Q: The target is a kinase from an unclassified Imperialibacter.

Target sequence: MMVIIAGLPGSGKTYLATRLAARLGAVHISSDRVRKTMGALGKYSPKDKLKVYSEMIKLTEKALRKGETVLVDATFYQQKVRDSFAELATELATPMAVIEVWTAEKLARQRVSKHRDDSEAGVETYERMKAEFEEIAGPHLRLESLDANINSMLSKSIEYINIRNETG

Starting binder: QYVTLEELLSALRRQFPNDKRAQRILRRRIRRMRANEPYFDGGKLSRRTVRRIARRLLRYIYKKRGISFPPQ

Computed backbone of the complex, before any changes:
Amino acid sequence: MMVIIAGLPGSGKTYLATRLAARLGAVHISSDRVRKTMGALGKYSPKDKLKVYSEMIKLTEKALRKGETVLVDATFYQQKVRDSFAELATELATPMAVIEVWTAEKLARQRVSKHRDDSEAGVETYERMKAEFEEIAGPHLRLESLDANINSMLSKSIEYINIRNETG
Amino acid sequence: QYVTLEELLSALRRQFPNDKRAQRILRRRIRRMRANEPYFDGGKLSRRTVRRIARRLLRYIYKKRGISFPPQ
């Protein structure tokens, strides 16, 4: 099964993704970790981001072919990037779930200023990505991240993933 | 040519007109793939993606039947 965790910098997506992957026994593929592995820290042009996503797709395919559940954690702000992952899941006949994590702008800006979430982005990148974030097409779970609701987010995420896995 | 996975199914079934086993394999596999159609803008697949899916499906069926898939 493929699980997409999407959200702006500072949304809390990686905090959820890390805990969710542990609860599911899933392979966690993070754009931040892949960027580090590629030696691409500080490289955030549209072309550089596409290189990171291309590597993430390769890693995701490898894990899915082994029969693993894969949790893919990135901003996913472009529909064409989401299409590429949906194409992979479709080619492999694998169920897919999409979870969008968001938070109030004030809290997101506070988080990116303090670098609390291992975010790749500061306030300036947050503003740019927010302006460019394309609405997610198709079925998805939208979760608000608050300071104290991680257990609720986990429960809702697991329930949704189970529903999507049953329809696939 | 192929704009939906249902259209792909129709095209591939014509390659196995009297092979009920192959048609069951195709129908089951494509039904699982169709669950992901809503994630695409417009619910349609690119021509390139449809070609890759068709080739993978044909290879899978030939493998299940113990027949080597012909080269390109």
């Amino acid at each position: 099964m493929m699980v997409i965790i999407a959200g702006l910098p500072g949304s809390g997506k990686t905090y959820l993704a890390t805990r969710l992957a542990a609860r599911l026994g899933a392979v966690h593929i993070s754009s931040d970790r892949v960027r580090k592995t590629m030696g691409a820290l500080g490289k955030y042009s549209p072309k550089d981001k596409l290189k990171v996503y291309s590597e993430m797709i390769k890693l995701t395919e490898k894990a899915l072919r082994k029969g693993e559940t894969v949790l893919v954690d990135a901003t996913f702000y472009q529909q064409k990037v989401r299409d590429s992952f949906a194409e992979l899941a479709t080619e492999l006949a694998t169920p897919m779930a999409v979870i969008e994590v968001w938070t109030a702008e004030k809290l997101a800006r506070q988080r990116v200023s303090k670098h609390r979430d291992d975010s790749e982005a500061g306030v300036e990148t947050y503003e740019r990505m927010k302006a460019e974030f394309e609405e997610i097409a198709g079925p998805h779970l939208r979760l608000e991240s608050l300071d104290a609701n991680i257990n609720s987010m986990l429960s809702k995420s697991i329930e949704y993933i189970n529903i999507r896995n049953e329809t696939g | 040519q192929y704009v939906t996975l249902e259209e792909l199914l129709s095209a591939l079934r014509r390659q196995f007109p009297n092979d009920k086993r192959a048609q069951r394999i195709l129908r089951r596999r494509i039904r699982r793939m169709r669950a992901n159609e809503p994630y695409f803008d417009g619910g349609k697949l690119s021509r390139r993606t449809v070609r890759r899916i068709a080739r993978r499906l044909l290879r899978y069926i030939y493998k299940k039947r113990g027949i080597s898939f012909p080269p390109q």

A: All structures and binding effects here are predicted from modelled interfaces, not measured.

Q: Judge the binder's R32→F mutant: does predicted binding drop?

A: Yes, steeply. R32, in the binder's second helix, rests against target A93 and hydrogen-bonds to the backbone of target G168. With phenylalanine, no reliable complex emerges. A rigid ring cannot donate that bond and may fit poorly where a flexible chain lies.

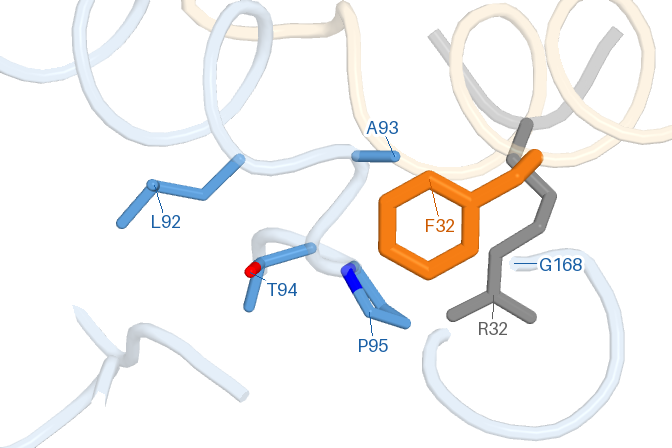
R32→F overlaid on the earlier pose near target A93 and G168, with the old side chain gray, the new one orange and target residues blue. Only one of the repeated predictions is pictured each time, with dashes for its possible hydrogen bonds; a bond that most other predictions lack is treated as absent in the text.

Q: How does Y39→W look for binding?

A: Very poor; the prediction deteriorates and the placement becomes uncertain. Binder Y39 lies against target M96, V98, P139 and R164, with hydrogen bonds that include the M96 and P139 backbones. Tryptophan is still aromatic, but it is larger and lacks the hydroxyl, so it probably mismatches this site.

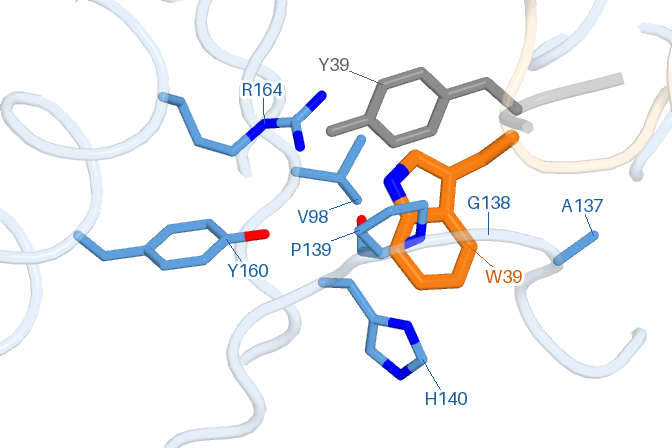
Y39→W overlaid on the earlier pose, with target V98, P139 and R164.

Q: What's the binding verdict on P38→Y?

A: Unfavorable: much weaker predicted binding, with no dependable docking. Binder P38 sits against target P139. Proline offers a compact nonpolar surface and restricts the backbone, and tyrosine may disrupt both that fit and the positioning of neighboring Y39.

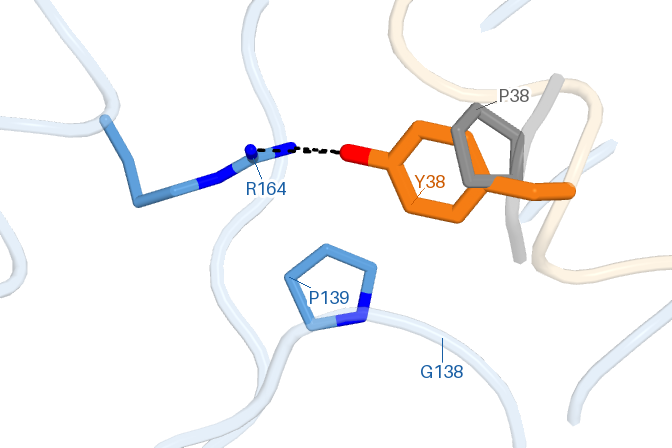
P38→Y with target G138, P139 and R164.

Q: In what direction, if any, would R29→K/P38→S/Y39→V move binding?

A: Far downward in the model, which finds no convincing arrangement. Binder R29 normally touches target A93, while P38 and Y39 both meet target P139. Removing both rings could empty that patch, but the replacements come together and none can be blamed individually.

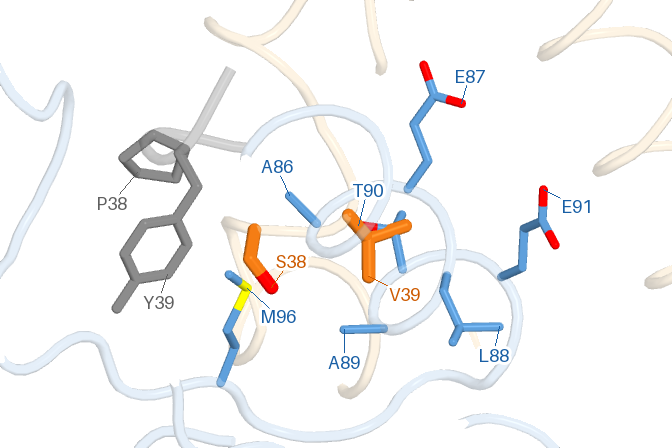
Y39→V and P38→S overlaid on the earlier pose, with target A86, T90 and M96.

Q: Does the D41→P mutant enhance binding?

A: Yes, it is predicted to, and it becomes the incumbent. Binder D41, in a loop, only grazes target Q79 and D83, and proline grazes just D83. Binder Y39 loses its backbone hydrogen bond to Q79, and F40 its contact with D83, so the contacts don't explain the gain. Proline may stiffen the loop, and it removes a negative charge near the acidic D83.

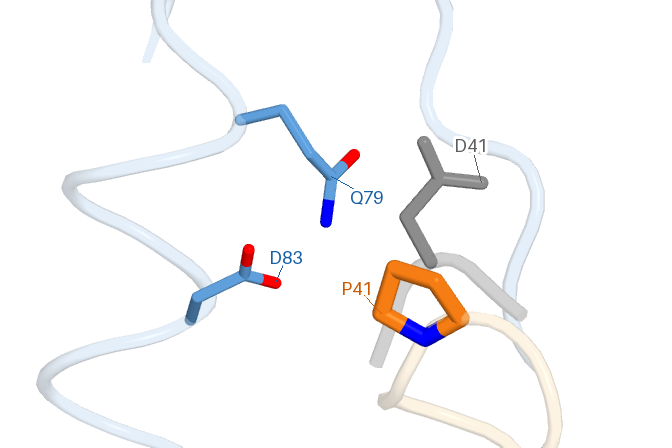
D41→P with target Q79 and D83.

Q: Judge R52→E on this new incumbent: does binding drop?

A: Yes, the expected drop is large. R52, in the binder's third helix, forms a salt bridge with target E91. Glutamate still touches E91 but puts like charges together, the probable cause. A new hydrogen bond from binder R32 to the target's A93 backbone does not compensate.

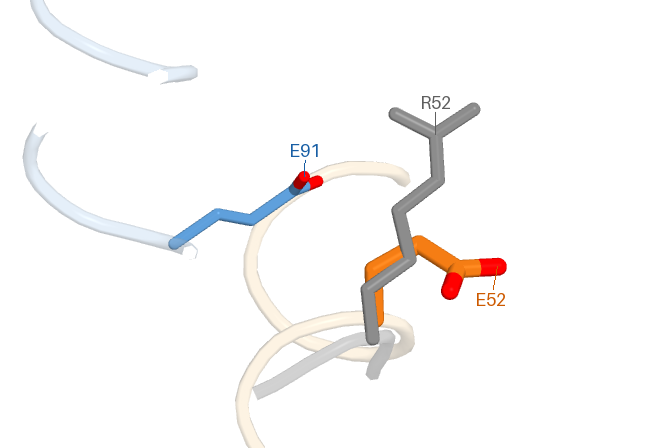
R52→E with target E91.

Q: How does T49→L look?

A: Promising: modelled binding improves, and the replacement is kept. Binder T49, in the third helix, touches and hydrogen-bonds to target E87. Leucine gives up the bond but reaches both E87 and E91, plausibly covering the nonpolar stems of their side chains. Binder A35 also gains a backbone hydrogen bond to target R164.

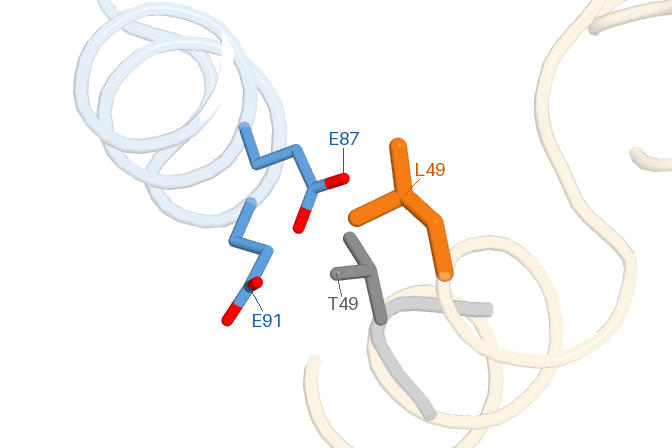
T49→L with target E87 and E91.

Q: What's the verdict on R59→E?

A: Indifferent: no real change in predicted binding, so the incumbent stays. At this third-helix position of the binder, neither residue makes lasting contact with the target, which probably explains why the charge reversal is tolerated.

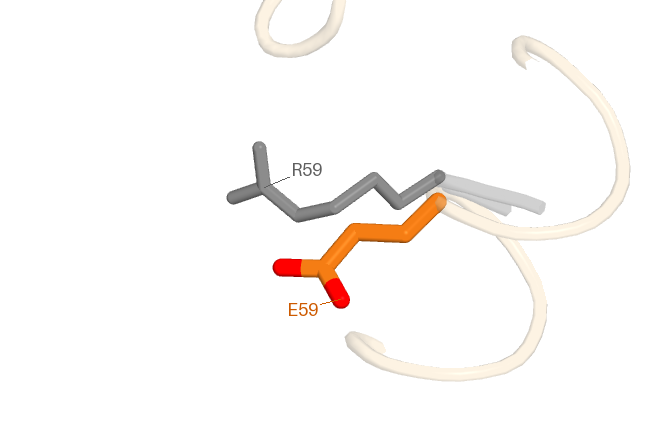
R59→E, with no target residue close enough to draw.

Q: Which way, if any, would R31→M/P38→R/Y39→L move binding?

A: Sharply downward, by prediction. Binder position 31 stays off the target, and R38 still touches target P139. L39 keeps tyrosine's contacts with target A86 and M96, but loses V98, P139 and the hydrogen bond to the M96 backbone. Binder I53 also leaves target E91, and binder R56 loses its salt bridge to target E61. Losing tyrosine's reach is a plausible cause, though it is not isolated.

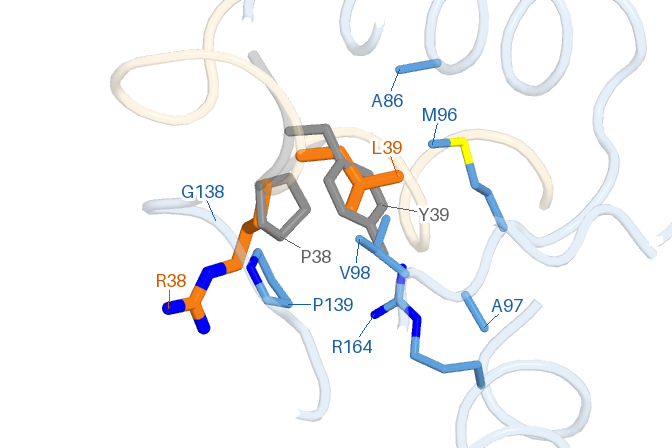
Y39→L and P38→R with target A86, M96, V98 and P139.

Q: Does R32→I/N36→D/L49→A enhance binding?

A: No, it greatly reduces computed binding and leaves no trustworthy pose. In the incumbent, R32 touches target A93, N36 hydrogen-bonds to the target's T94 backbone, and L49 covers target E87 and E91. Aspartate lacks asparagine's hydrogen-bond donor and alanine lacks leucine's reach, but their effects cannot be separated from isoleucine's.

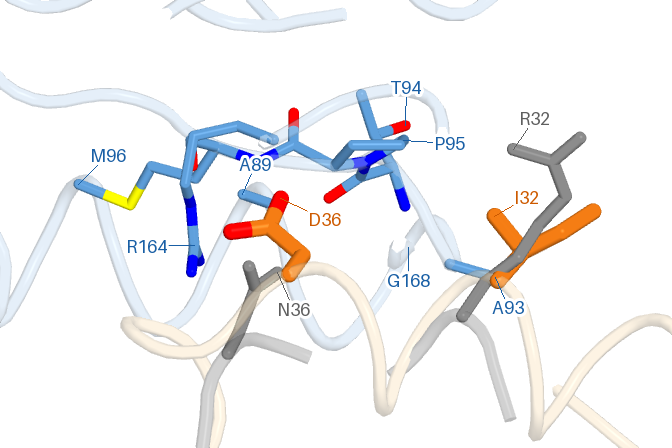
N36→D and R32→I overlaid on the earlier pose, with target A93, T94 and G168.

Q: Judge the R28→Q mutant: does binding drop?

A: No, the prediction holds steady, and the incumbent remains. Neither residue at this second-helix position consistently reaches the target. Binder R29 slips off target A93 at no evident cost.

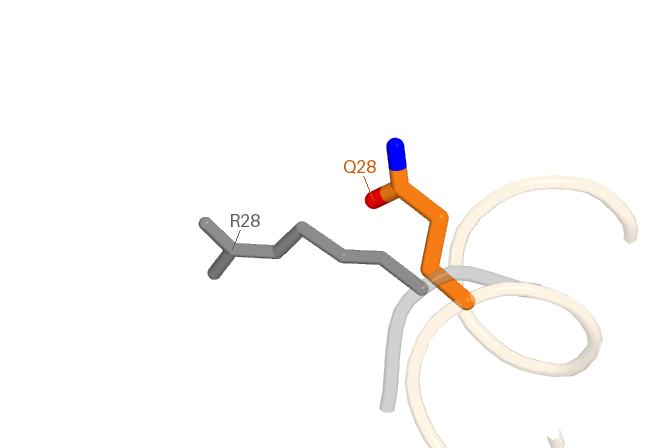
R28→Q, with no target residue near enough to show.

Q: How does R31→Q look?

A: Unremarkable, with modelled binding about the same, so it is not adopted. Binder position 31 has no stable target contact with either side chain, and its charge seems dispensable. Neighboring R32 loses its contact with target A93.

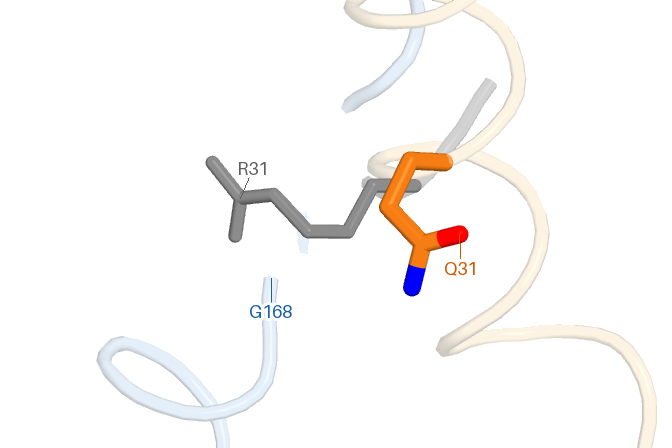
R31→Q with target G168.

Q: What's the verdict on R52→Y?

A: Unfavorable: far weaker predicted binding. The incumbent's R52 makes salt bridges with target E87 and E91, whereas tyrosine only touches and hydrogen-bonds to E91. The binder also loses the Y39 bond to the target's M96 backbone and the R56 salt bridge to target E61. Together with the glutamate mutant, this suggests that position 52 needs positive charge.

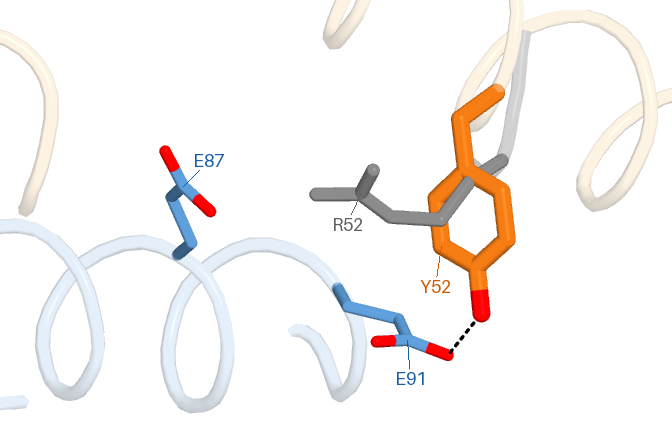
R52→Y with target E87 and E91.

Q: In what direction, if any, would A35→E/Y39→R/F40→T move binding?

A: Steeply downward in the prediction, with no credible docking. Binder A35 bonds through its backbone to target R164, Y39 fills the site around target M96 and V98, and loop residue F40 lies across target A86, E87 and T90. Trading both aromatics for polar residues probably sacrifices much nonpolar contact, although each replacement's share is unknown.

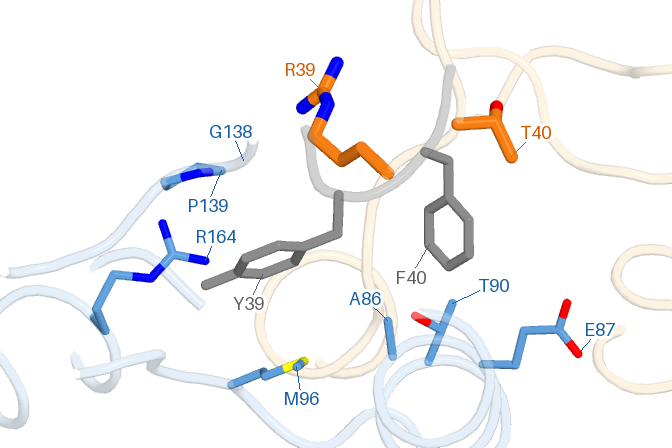
Y39→R and F40→T overlaid on the earlier pose, with target A86, T90, M96 and P139.

Q: Does R29→K/L45→V/I67→L enhance binding?

A: Yes, predicted binding improves, and all three replacements enter the incumbent. Binder K29 keeps arginine's contact with target A93 but drops its hydrogen bond to the L92 backbone. In the binder's loops, position 45 still only brushes target T90, and 67 stays clear of the target.

Binder P41 now settles against target D83, and L49 against T90. Meanwhile, binder A35 loses its bond to target R164, and R52 its close packing with E91. The binder may seat a little differently, but no single replacement earns the credit.

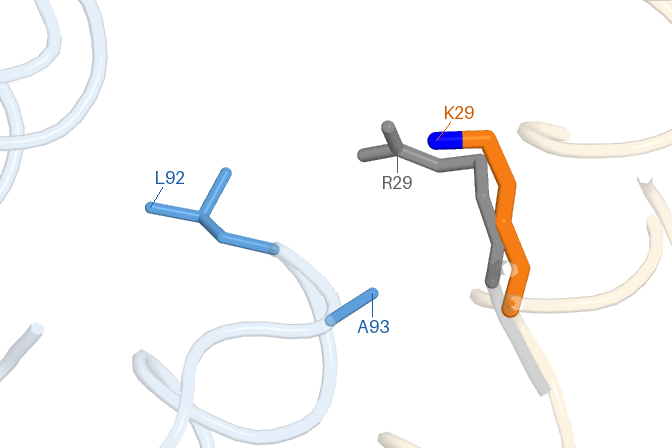
R29→K with target L92 and A93.

Q: Judge P38→E: does binding drop?

A: Yes, heavily in the model, and the binder has no well-defined position. Glutamate replaces the ring that meets target P139 with a flexible, charged chain. As with tyrosine here, the loss may reflect proline's shape, its backbone constraint or both.

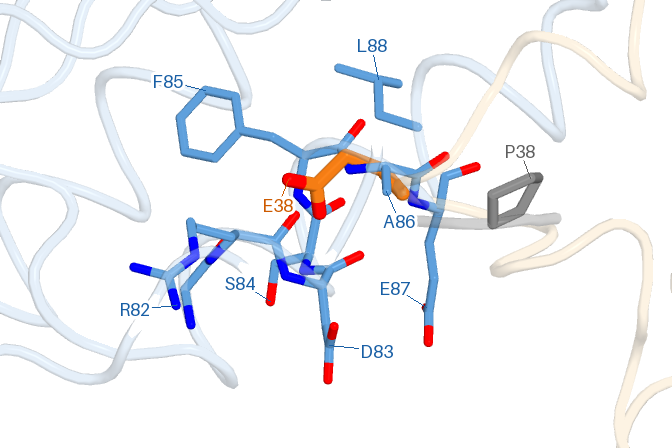
P38→E overlaid on the earlier pose, with target R82, D83 and A86.

Q: How does R32→I look on its own?

A: Poor; expected binding deteriorates. Binder R32 touches target A93 and G168, and isoleucine adds T94 and P95. Binder A35 regains its bond to target R164, and Y39 gains contact with target G138 and a bond to the P139 backbone, while L49 leaves target T90. These contacts don't account for the decline. Since phenylalanine also fares badly, the site may prefer a flexible, charged residue.

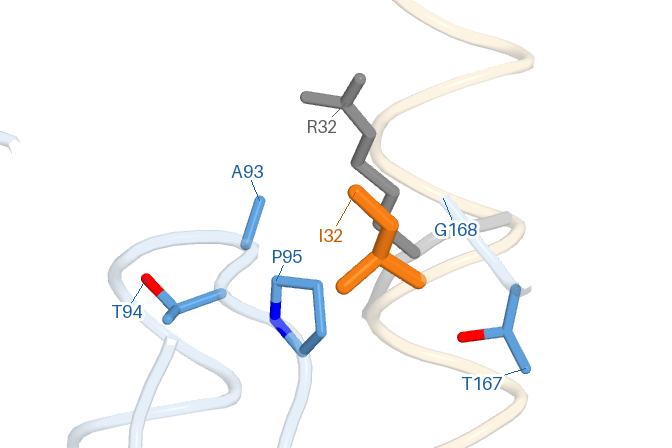
R32→I with target A93, T94, P95 and G168.

Q: What's the verdict on M33→Q?

A: Unfavorable: much weaker modelled binding. M33, in the binder's second helix, spans target T90 and A93, while glutamine retains only T90. A polar amide probably suits these methyl-bearing residues less well. New contacts from binder R32 to target P95, and from Y39 to target G138 and the P139 backbone, do not offset the loss.

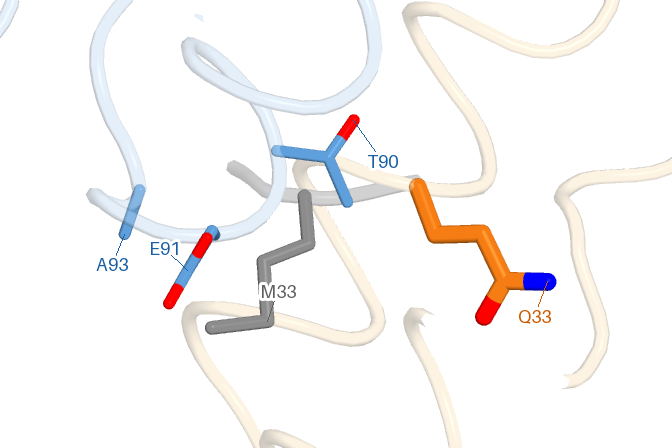
M33→Q with target T90, E91 and A93.

Q: Which way, if any, would L57→I move binding?

A: Far downward, as computed. Neither residue at this third-helix position holds a target contact. Binder P41 leaves target D83 and L49 leaves T90, while A35 regains its bond to target R164 and R52 its packing with E91. Isoleucine branches closer to the backbone and may disturb the binder's own packing, but that is only an inference.

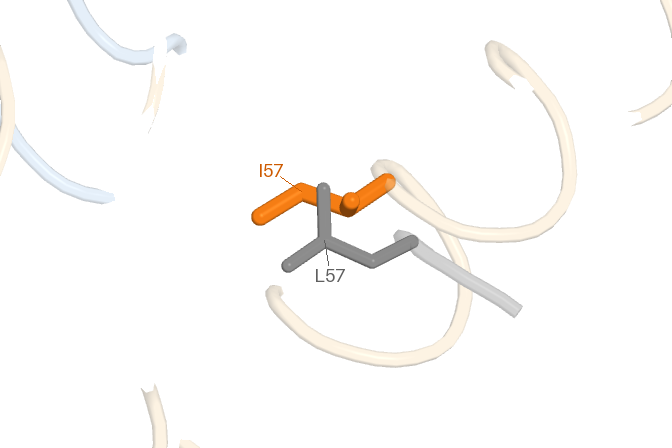
L57→I, with no target residue within drawing range.

Q: Which design is best overall?

A: The incumbent carrying R29→K/D41→P/L45→V/T49→L/I67→L. Its interface is modelled with confidence, and its predicted binding is far better than the starting binder's.

Final binder: QYVTLEELLSALRRQFPNDKRAQRILRRKIRRMRANEPYFPGGKVSRRLVRRIARRLLRYIYKKRGLSFPPQ

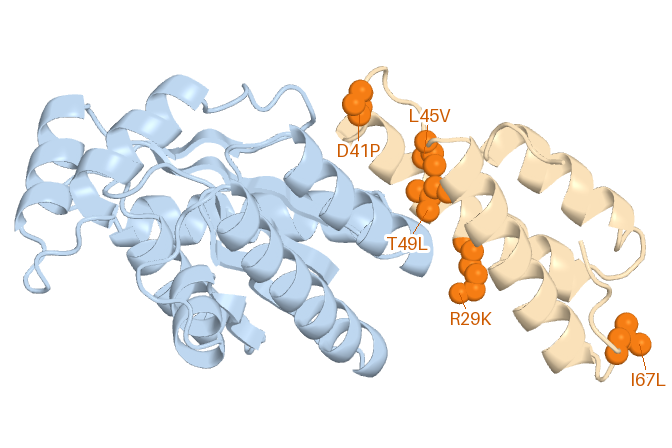
The final complex, with the target pale blue, the binder pale orange and side chains that differ from the start as orange spheres.

Q: What does this target want from a binder?

A: The predictions favor a compact proline at binder position 38 against target P139, beside a tyrosine at 39 that reaches target M96, V98 and R164 and hydrogen-bonds to the M96 backbone. Every mutant altering either position scores far worse, though only some isolate the cause.

Along the target helix from D83 to E91 and the adjoining A93, they favor nonpolar cover from binder M33, P41 and L49. Binder F40 and I53 add packing there, and N36 bonds to the target's T94 backbone, but none of these three is tested alone. Target E87 and E91 appear to want positive charge, supplied by binder R52, with R56 also pairing with E91. Arginine is preferred at 32, near target A93 and G168.

The predictions argue against an acidic or aromatic residue at 52, a polar amide at 33, hydrophobic replacements at 32 and a larger ring at 38 or 39. Binder positions 28, 31 and 59 tolerate the polar replacements tried. Lying outside the interface does not guarantee such freedom, however: position 57 favors leucine even over its isomer, isoleucine.